Student: How does a nanobody grip a helical surface where a few greasy side chains lie among acids, amides and histidines? The target is a DUF86 domain-containing protein.

Target sequence: MSPDHREVLERKLGMLQQFLADLAHYSHLDTPTRRREHYAIERLLQLLCESAADIGLQLLRADGYKLASSYREVFQVMRDRLGLPDDLADSLMDACAMRNVLTHLYDVIDLDRVVAAVEPAIDVYGRYAKWAQWKTDP

Starting nanobody: QVQLVESGGGLVQPGGRLRLSCAASGFTDDISLMQWYRQSPGTERELVAAIIITTDFTDYGDSVKGRFTISRDNAKTTVYLEMNSLKPEDTATYYCSAVSSGKGYWGRGTQVTVSS

Predicted structure:
Amino acid sequence: MSPDHREVLERKLGMLQQFLADLAHYSHLDTPTRRREHYAIERLLQLLCESAADIGLQLLRADGYKLASSYREVFQVMRDRLGLPDDLADSLMDACAMRNVLTHLYDVIDLDRVVAAVEPAIDVYGRYAKWAQWKTDP
Amino acid sequence: QVQLVESGGGLVQPGGRLRLSCAASGFTDDISLMQWYRQSPGTERELVAAIIITTDFTDYGDSVKGRFTISRDNAKTTVYLEMNSLKPEDTATYYCSAVSSGKGYWGRGTQVTVSS
């Protein structure tokens, strides 16, 4: 991995970790408060997904792969080419698919899923951050 | 059983120092993140500091940035809050929290009182 690629990845990993720390602020709030703050939680979940995929794409580009048209493809190819653990790849794909569900406001169930996603997202993106950090600085 | 136990609180003069500890026990899975919160009577709980256990990334609330430092031991089961240049407005109950296996956990808190 070139020094330029490493510097870009380190900066992007810093952004991911900041979004994760920001989301963690909501982990102490009760359900009614999270419902009132749901736009902030939704935004952070979206930013985490986009950031994780962007990091993934940069890692794949450093490995010579440039064909990725979706979040699902990014994590699938990372599993196949970069050794992203199967369970973590599946969890990331599920978290990113949840992003689309979280933006549909036709049903109270969707909002309930937003407020319940805080702790699971912390775990998924925390595990990803560890893995990505290791891939950037072996 | 899962437990978070805070210690190290007490009475200290303005400008003084304290070190809080939060010992985690009974976790069967890795802890992803640990945090310190504080709350004074009649106020909302406020984030003090966070550490992403897996990467050691740290973040701080604006009111404590530059004065407080979060850290952890090598076993990743105890986090510390080093509090310097303490002010009367830092008086609060300080709570530890952890996220593991998609669940949040909280301690019972430890009291910090800053007064002359």

Tutor: It has to cover the nonpolar patches, such as the target's Leu20, Ala24 and Ile122, while finding partners for polar neighbors such as Gln17, His28 and Asp123. Every structure and binding effect here is computed, not measured. Numbering runs sequentially along each chain, not by an antibody scheme. Each trial alters the template, the best nanobody so far.

Student: The first trial pairs Leu33Ala in CDR1 with Val99Ile in CDR3. Leu33 lies against the target's Ala24 and Ile122, and Val99 against its Glu119 and Ile122.

Tutor: The predicted effect is strongly negative, and no reliable complex emerges. Alanine may leave a gap over Ile122, or isoleucine may crowd it; paired swaps cannot tell us which.

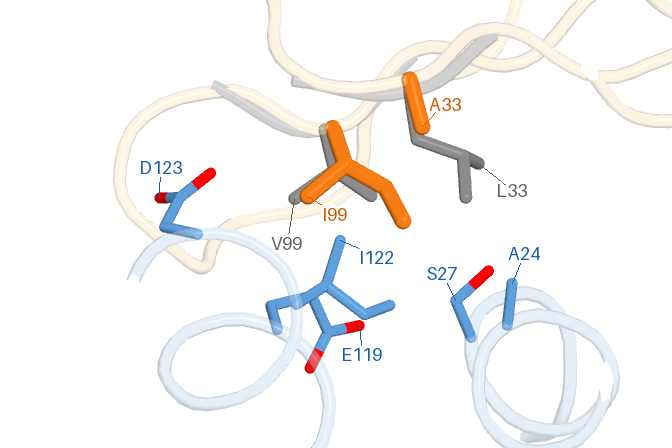
Leu33Ala and Val99Ile overlaid on the template's pose near Ala24, Glu119 and Ile122, with old side chains gray, new ones orange and target residues blue. Each close-up shows one of several predicted models, with close polar atoms joined by dashes; some don't hold up in repeat predictions, and the text doesn't count them.

Student: What about Thr55Asp with Phe57Leu, in CDR2? Thr55 hydrogen-bonds to the target's Gln17 and touches Ala129 and Gln133, while Phe57 covers Gln17 and Gln18.

Tutor: They have a large negative predicted effect, leaving the binding position uncertain. A partly buried aspartate could be costly, and leucine lacks a flat face to lay over the amides.

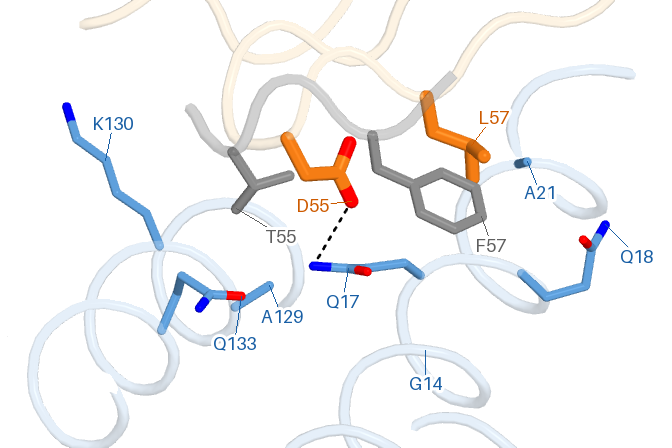
Thr55Asp and Phe57Leu with the target's Gln17, Gln18, Ala129 and Gln133.

Student: Next come Ser101Asp and Lys103Tyr in CDR3. Ser101 bonds through its backbone to the target's Asp123, and Lys103 only grazes Glu119 and Asp123.

Tutor: The predicted effect is positive, so both enter the template. Asp101 keeps the backbone bond but brings like charges together, and Tyr103 just brushes Glu119. The nanobody's Gly102 loses its bond to Asp123, and Ser32 its packing there. These contacts do not explain the gain.

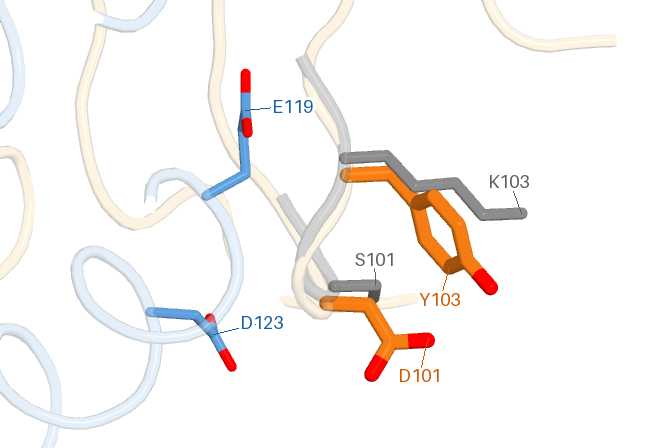
Ser101Asp and Lys103Tyr beside the target's Glu119 and Asp123.

Student: And Thr55Tyr with Tyr103His? Thr55 sits among the target's Gln17, Ala129 and Gln133, and Tyr103 is at the edge of Glu119.

Tutor: Sharply negative, by prediction, with no dependable arrangement. Tyrosine may be too big for threonine's niche, though the histidine could contribute.

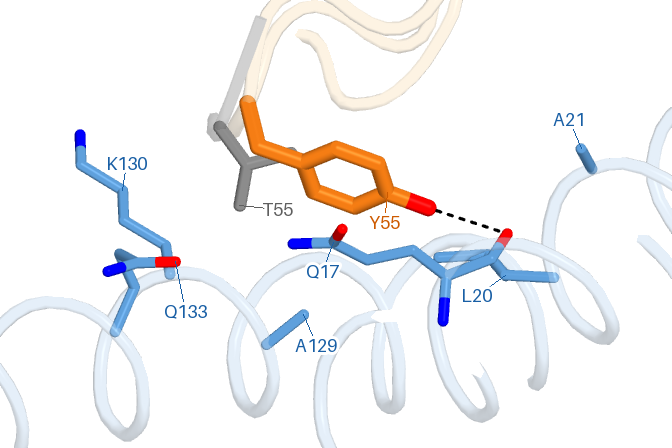
Thr55Tyr with the target's Gln17, Ala129, Lys130 and Gln133.

Student: What does Ser32Thr do alone? This CDR1 serine hydrogen-bonds to the target's Asp123.

Tutor: Its predicted effect is positive, and it joins the template. Thr32 keeps the bond and packs against Ile122, Asp123 and Gly126. The nanobody's Gln35 gains a bond to the Ala24 backbone, while Trp106 leaves the target's Ser27. The added methyl probably fills space beside the helix while the hydroxyl still serves the acid.

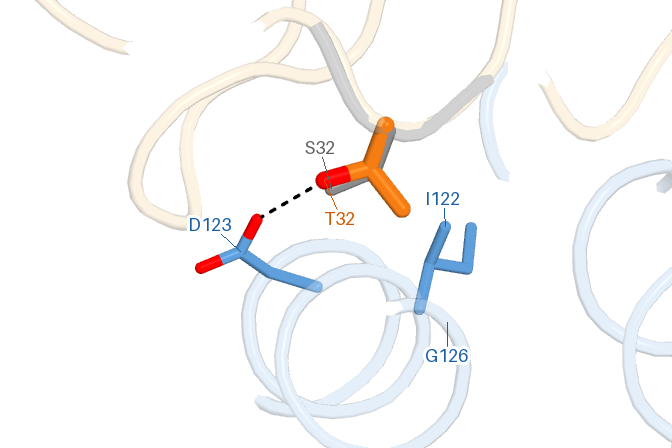
Ser32Thr against the target's Ile122, Asp123 and Gly126.

Student: Now Phe57Met and Asp101His. Phe57 rests on the target's Gln17 and Gln18, and Asp101 is close to the like charge of Asp123.

Tutor: The pair is strongly negative in the prediction. Met57 still touches both glutamines, and His101 hardly reaches Asp123. The nanobody's Thr32 loses its hydrogen bond and its packing on Ile122 and Gly126, which suggests a shifted fit.

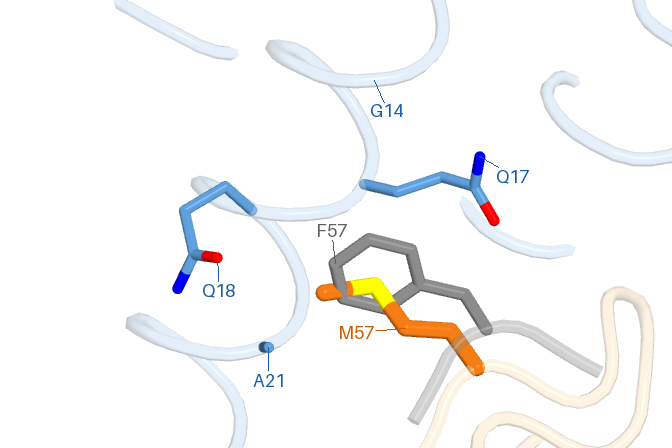
Phe57Met near the target's Gly14, Gln17, Gln18 and Ala21.

Student: How about Asp59Phe in CDR2 with Gly104Trp in CDR3? Asp59 bonds to the target's Gln18, touches Ala21 and lies near Asp22; Gly104 skims Glu119.

Tutor: A large negative effect is predicted, without a trustworthy pose. Phenylalanine removes a like charge but cannot keep the hydrogen bond, and tryptophan may not fit where glycine did.

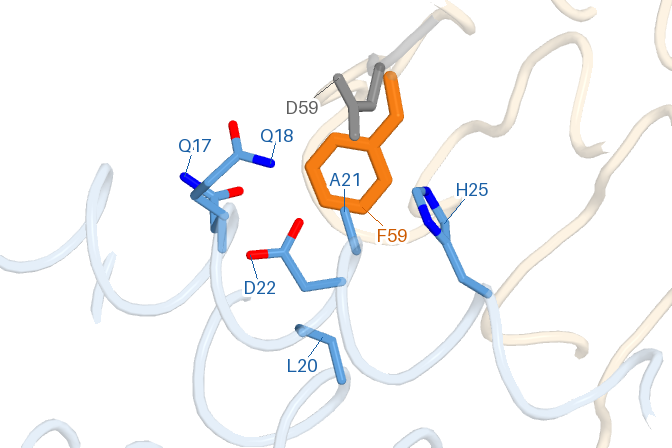
Asp59Phe overlaid on the template's pose near the target's Gln18, Ala21 and Asp22.

Student: Take Thr32Ser with Thr55Val. Thr32 bonds to the target's Asp123 and touches Ile122 and Gly126. Thr55 bonds to Gln17 and meets Ala129, Lys130 and Gln133.

Tutor: The predicted effect is heavily negative. Ser32 keeps only its hydrogen bond, while Val55 retains much of the packing but cannot bond to Gln17. New contacts with the target's Ala21 and His25 do not compensate. Threonine seems useful for offering both a methyl and a hydroxyl, and each swap removes one.

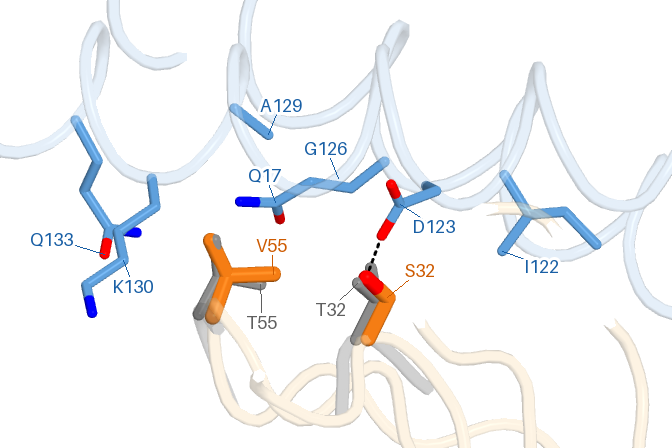
Thr32Ser and Thr55Val with the target's Gln17, Ile122, Asp123 and Ala129.

Student: What of Thr54Ser in CDR2 with Gly104Tyr? Thr54 bonds to the backbone of the target's Gly126 and packs against it and Lys130. Gly104 has only a glancing contact with Glu119.

Tutor: No convincing complex forms, and the predicted effect is very negative. Serine offers less packing surface, and a ring replacing Gly104 may again distort the loop. Neither swap is isolated.

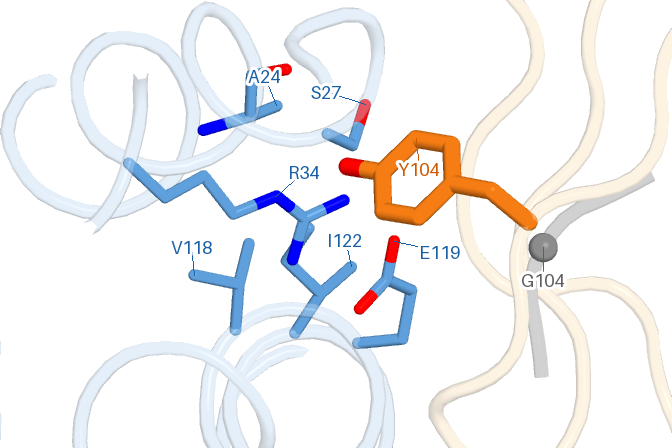
Gly104Tyr overlaid on the template's pose near the target's Ala24, Ser27, Glu119 and Ile122.

Student: And Phe57Arg by itself, replacing the ring over the target's Gln17 and Gln18?

Tutor: That has a strongly negative predicted effect. Arg57 touches Gln17 and bonds to Gln18 and the Gly14 backbone, but the nanobody's Thr32 loses its Asp123 bond and much of its packing. New hydrogen bonds apparently cannot replace the way phenylalanine seats the nanobody.

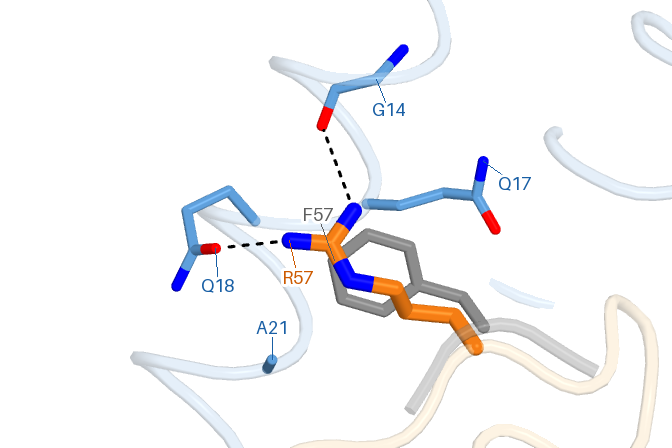
Phe57Arg with the target's Gly14, Gln17 and Gln18.

Student: Then Asp101Phe, where the aspartate sits near the target's Asp123?

Tutor: The prediction shows a large negative effect. Phe101 makes a backbone bond to Asp123, while the nanobody's Thr54 stops packing against Gly126. That hardly explains the size of the loss, but removing a like charge is evidently not enough.

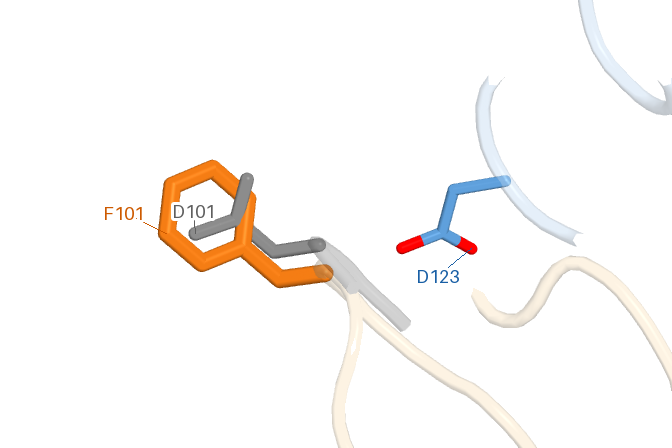
Asp101Phe beside the target's Asp123.

Student: Consider Thr32His with Thr55Tyr. Thr32 engages the target's Ile122, Asp123 and Gly126, and Thr55 its Gln17, Ala129, Lys130 and Gln133.

Tutor: The predicted effect is severely negative, with no settled pose. Both swaps put rings where compact side chains sat, so crowding is plausible.

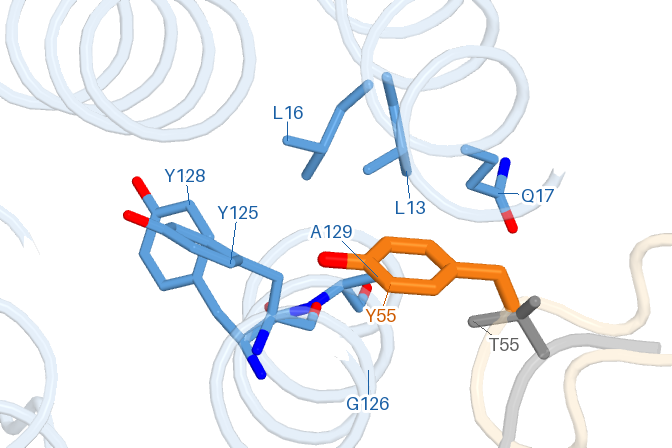
Thr55Tyr overlaid on the template's pose near the target's Leu13, Gln17, Tyr125 and Ala129.

Student: What happens with Gly102Lys? This CDR3 glycine lightly touches the target's Glu119, Pro120 and Asp123.

Tutor: Despite the nearby acids, the predicted effect is strongly negative. Lys102 merely grazes Glu119. The nanobody's Asp101 now presses on Asp123, Thr32 loses its bond there, and Leu33 lets go of Ile122. The loop may need glycine's flexibility.

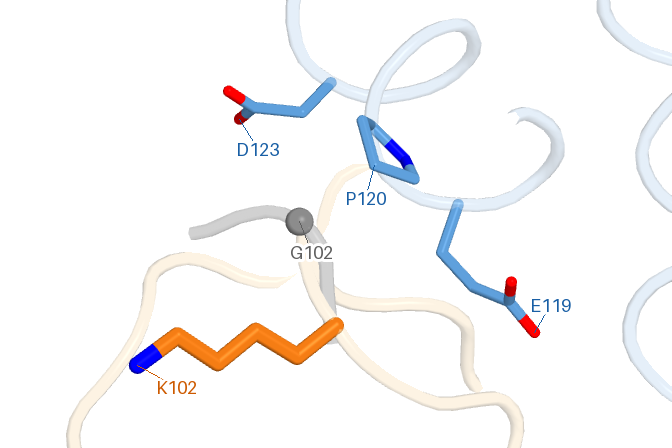
Gly102Lys near the target's Glu119, Pro120 and Asp123.

Student: And Thr55Ile with Phe57Trp? Thr55 bonds to the target's Gln17 beside Ala129, Lys130 and Gln133, and Phe57 covers Gln17 and Gln18.

Tutor: Together they give a large negative predicted effect. Ile55 touches Gln17 and Ala129 without a hydrogen bond, and Trp57 leaves the glutamines for Ala21. The nanobody's Thr32 again loses most of its hold, so extra bulk in CDR2 may displace CDR1.

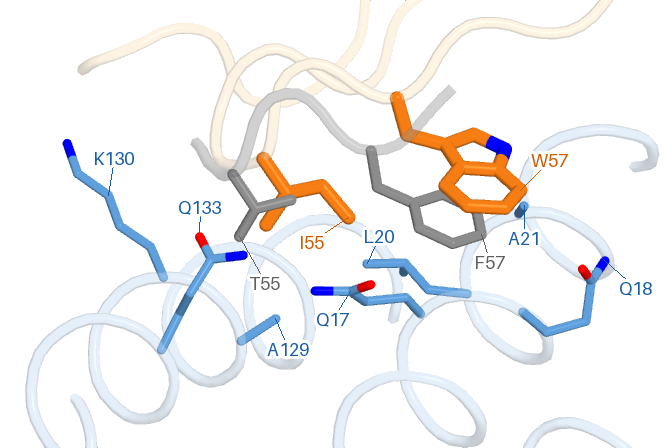
Thr55Ile and Phe57Trp with the target's Gln17, Gln18, Ala21 and Ala129.

Student: Next are Thr32Trp and Leu33Gly. Both old residues touch the target's Ile122; Thr32 also meets Asp123 and Gly126, and Leu33 meets Ala24.

Tutor: The predicted effect is deeply negative, and the nanobody cannot be placed with confidence. Tryptophan probably overfills one spot while glycine empties the next.

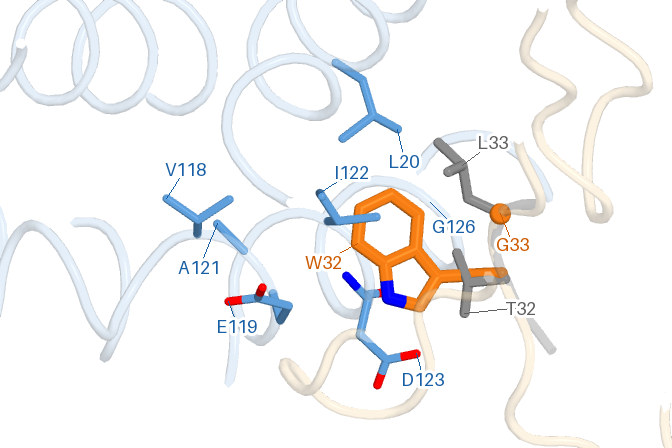
Thr32Trp and Leu33Gly overlaid on the template's pose near the target's Ile122, Asp123 and Gly126.

Student: What about Ile52Trp in CDR2, where isoleucine lies against the target's Gln17 and Leu20?

Tutor: This swap is strongly negative in the prediction and yields no reliable pose. The space beside Leu20 likely cannot take an indole ring.

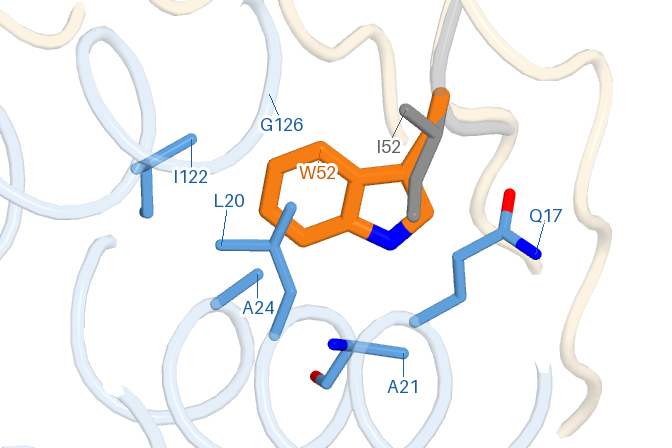
Ile52Trp overlaid on the template's pose near the target's Gln17, Leu20 and Ala24.

Student: And Val99Thr? The valine rests against the target's Glu119 and Ile122.

Tutor: Its predicted effect is negative and large, again with uncertain placement. The shapes are nearly alike, so the likely cost is a hydroxyl where Ile122 favors a nonpolar neighbor.

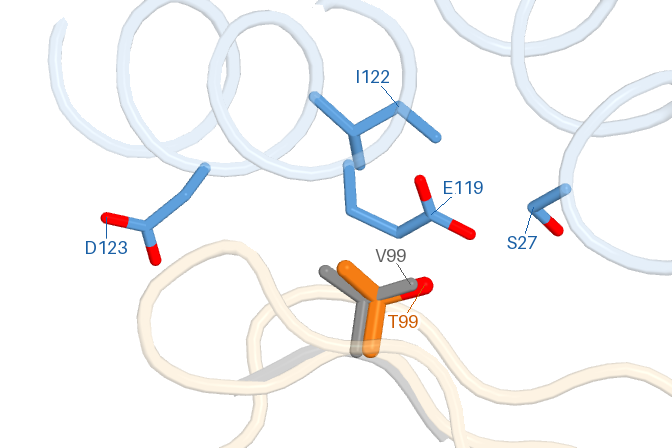
Val99Thr with the target's Glu119, Ile122 and Asp123.

Student: Now Thr54Ile with Asp101Ser. Thr54 bonds to the target's Gly126 backbone and packs on Gly126 and Lys130, while Asp101 lies near Asp123.

Tutor: The predicted effect is positive, and both are kept. Ile54 gives up the hydrogen bond but still packs against both residues. The nanobody's Ser101 and Gly102 both make backbone bonds to Asp123, though Thr55 loses packing on Gln17 and Gln133. Nonpolar contact along the lysine's stem and relief of charge repulsion may each help, but their shares are unknown.

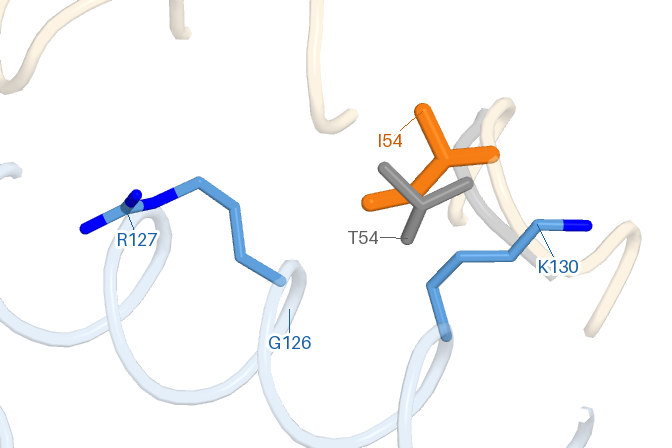
Thr54Ile beside the target's Gly126, Arg127 and Lys130.

Student: Which design comes out best overall?

Tutor: This one, carrying Ser32Thr, Thr54Ile and Lys103Tyr, with position 101 back to serine. Its modelled interface is confident, and the predicted effect relative to the start is strongly positive.

Final nanobody: QVQLVESGGGLVQPGGRLRLSCAASGFTDDITLMQWYRQSPGTERELVAAIIIITDFTDYGDSVKGRFTISRDNAKTTVYLEMNSLKPEDTATYYCSAVSSGYGYWGRGTQVTVSS

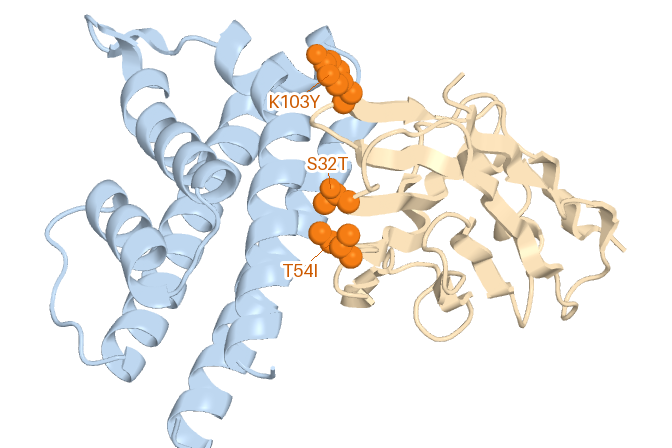
The final complex, with the target pale blue, the nanobody pale orange and side chains that differ from the start as orange spheres.

Student: So what does this target want from a binder?

Tutor: The predictions favor a close fit of mostly modest side chains. Nonpolar Leu33, Ile52 and Val99 cover the target's Leu20, Ala24 and Ile122, and Ile54 lies along Gly126 and Lys130. Threonines at binder positions 32 and 55 combine packing with bonds to the target's Asp123 and Gln17. Phe57 covers the target's Gln17 and Gln18, and Asp59 bonds to Gln18.

Small Ser101 and Gly102 offer their backbones to the target's Asp123. The nanobody's Gln35, Tyr37 and Arg45, never varied, hold the stretch from Ala24 to His28. Tyr103 is retained, but its contribution is unexplained.

The predictions disfavor a bulky ring at binder position 52 or 101, a hydroxyl at 99, lysine at 102 and arginine at 57. Less certainly, since those swaps came in pairs, they argue against rings at 32, 55 and 104, shrinking Leu33, and giving up Thr55's hydroxyl.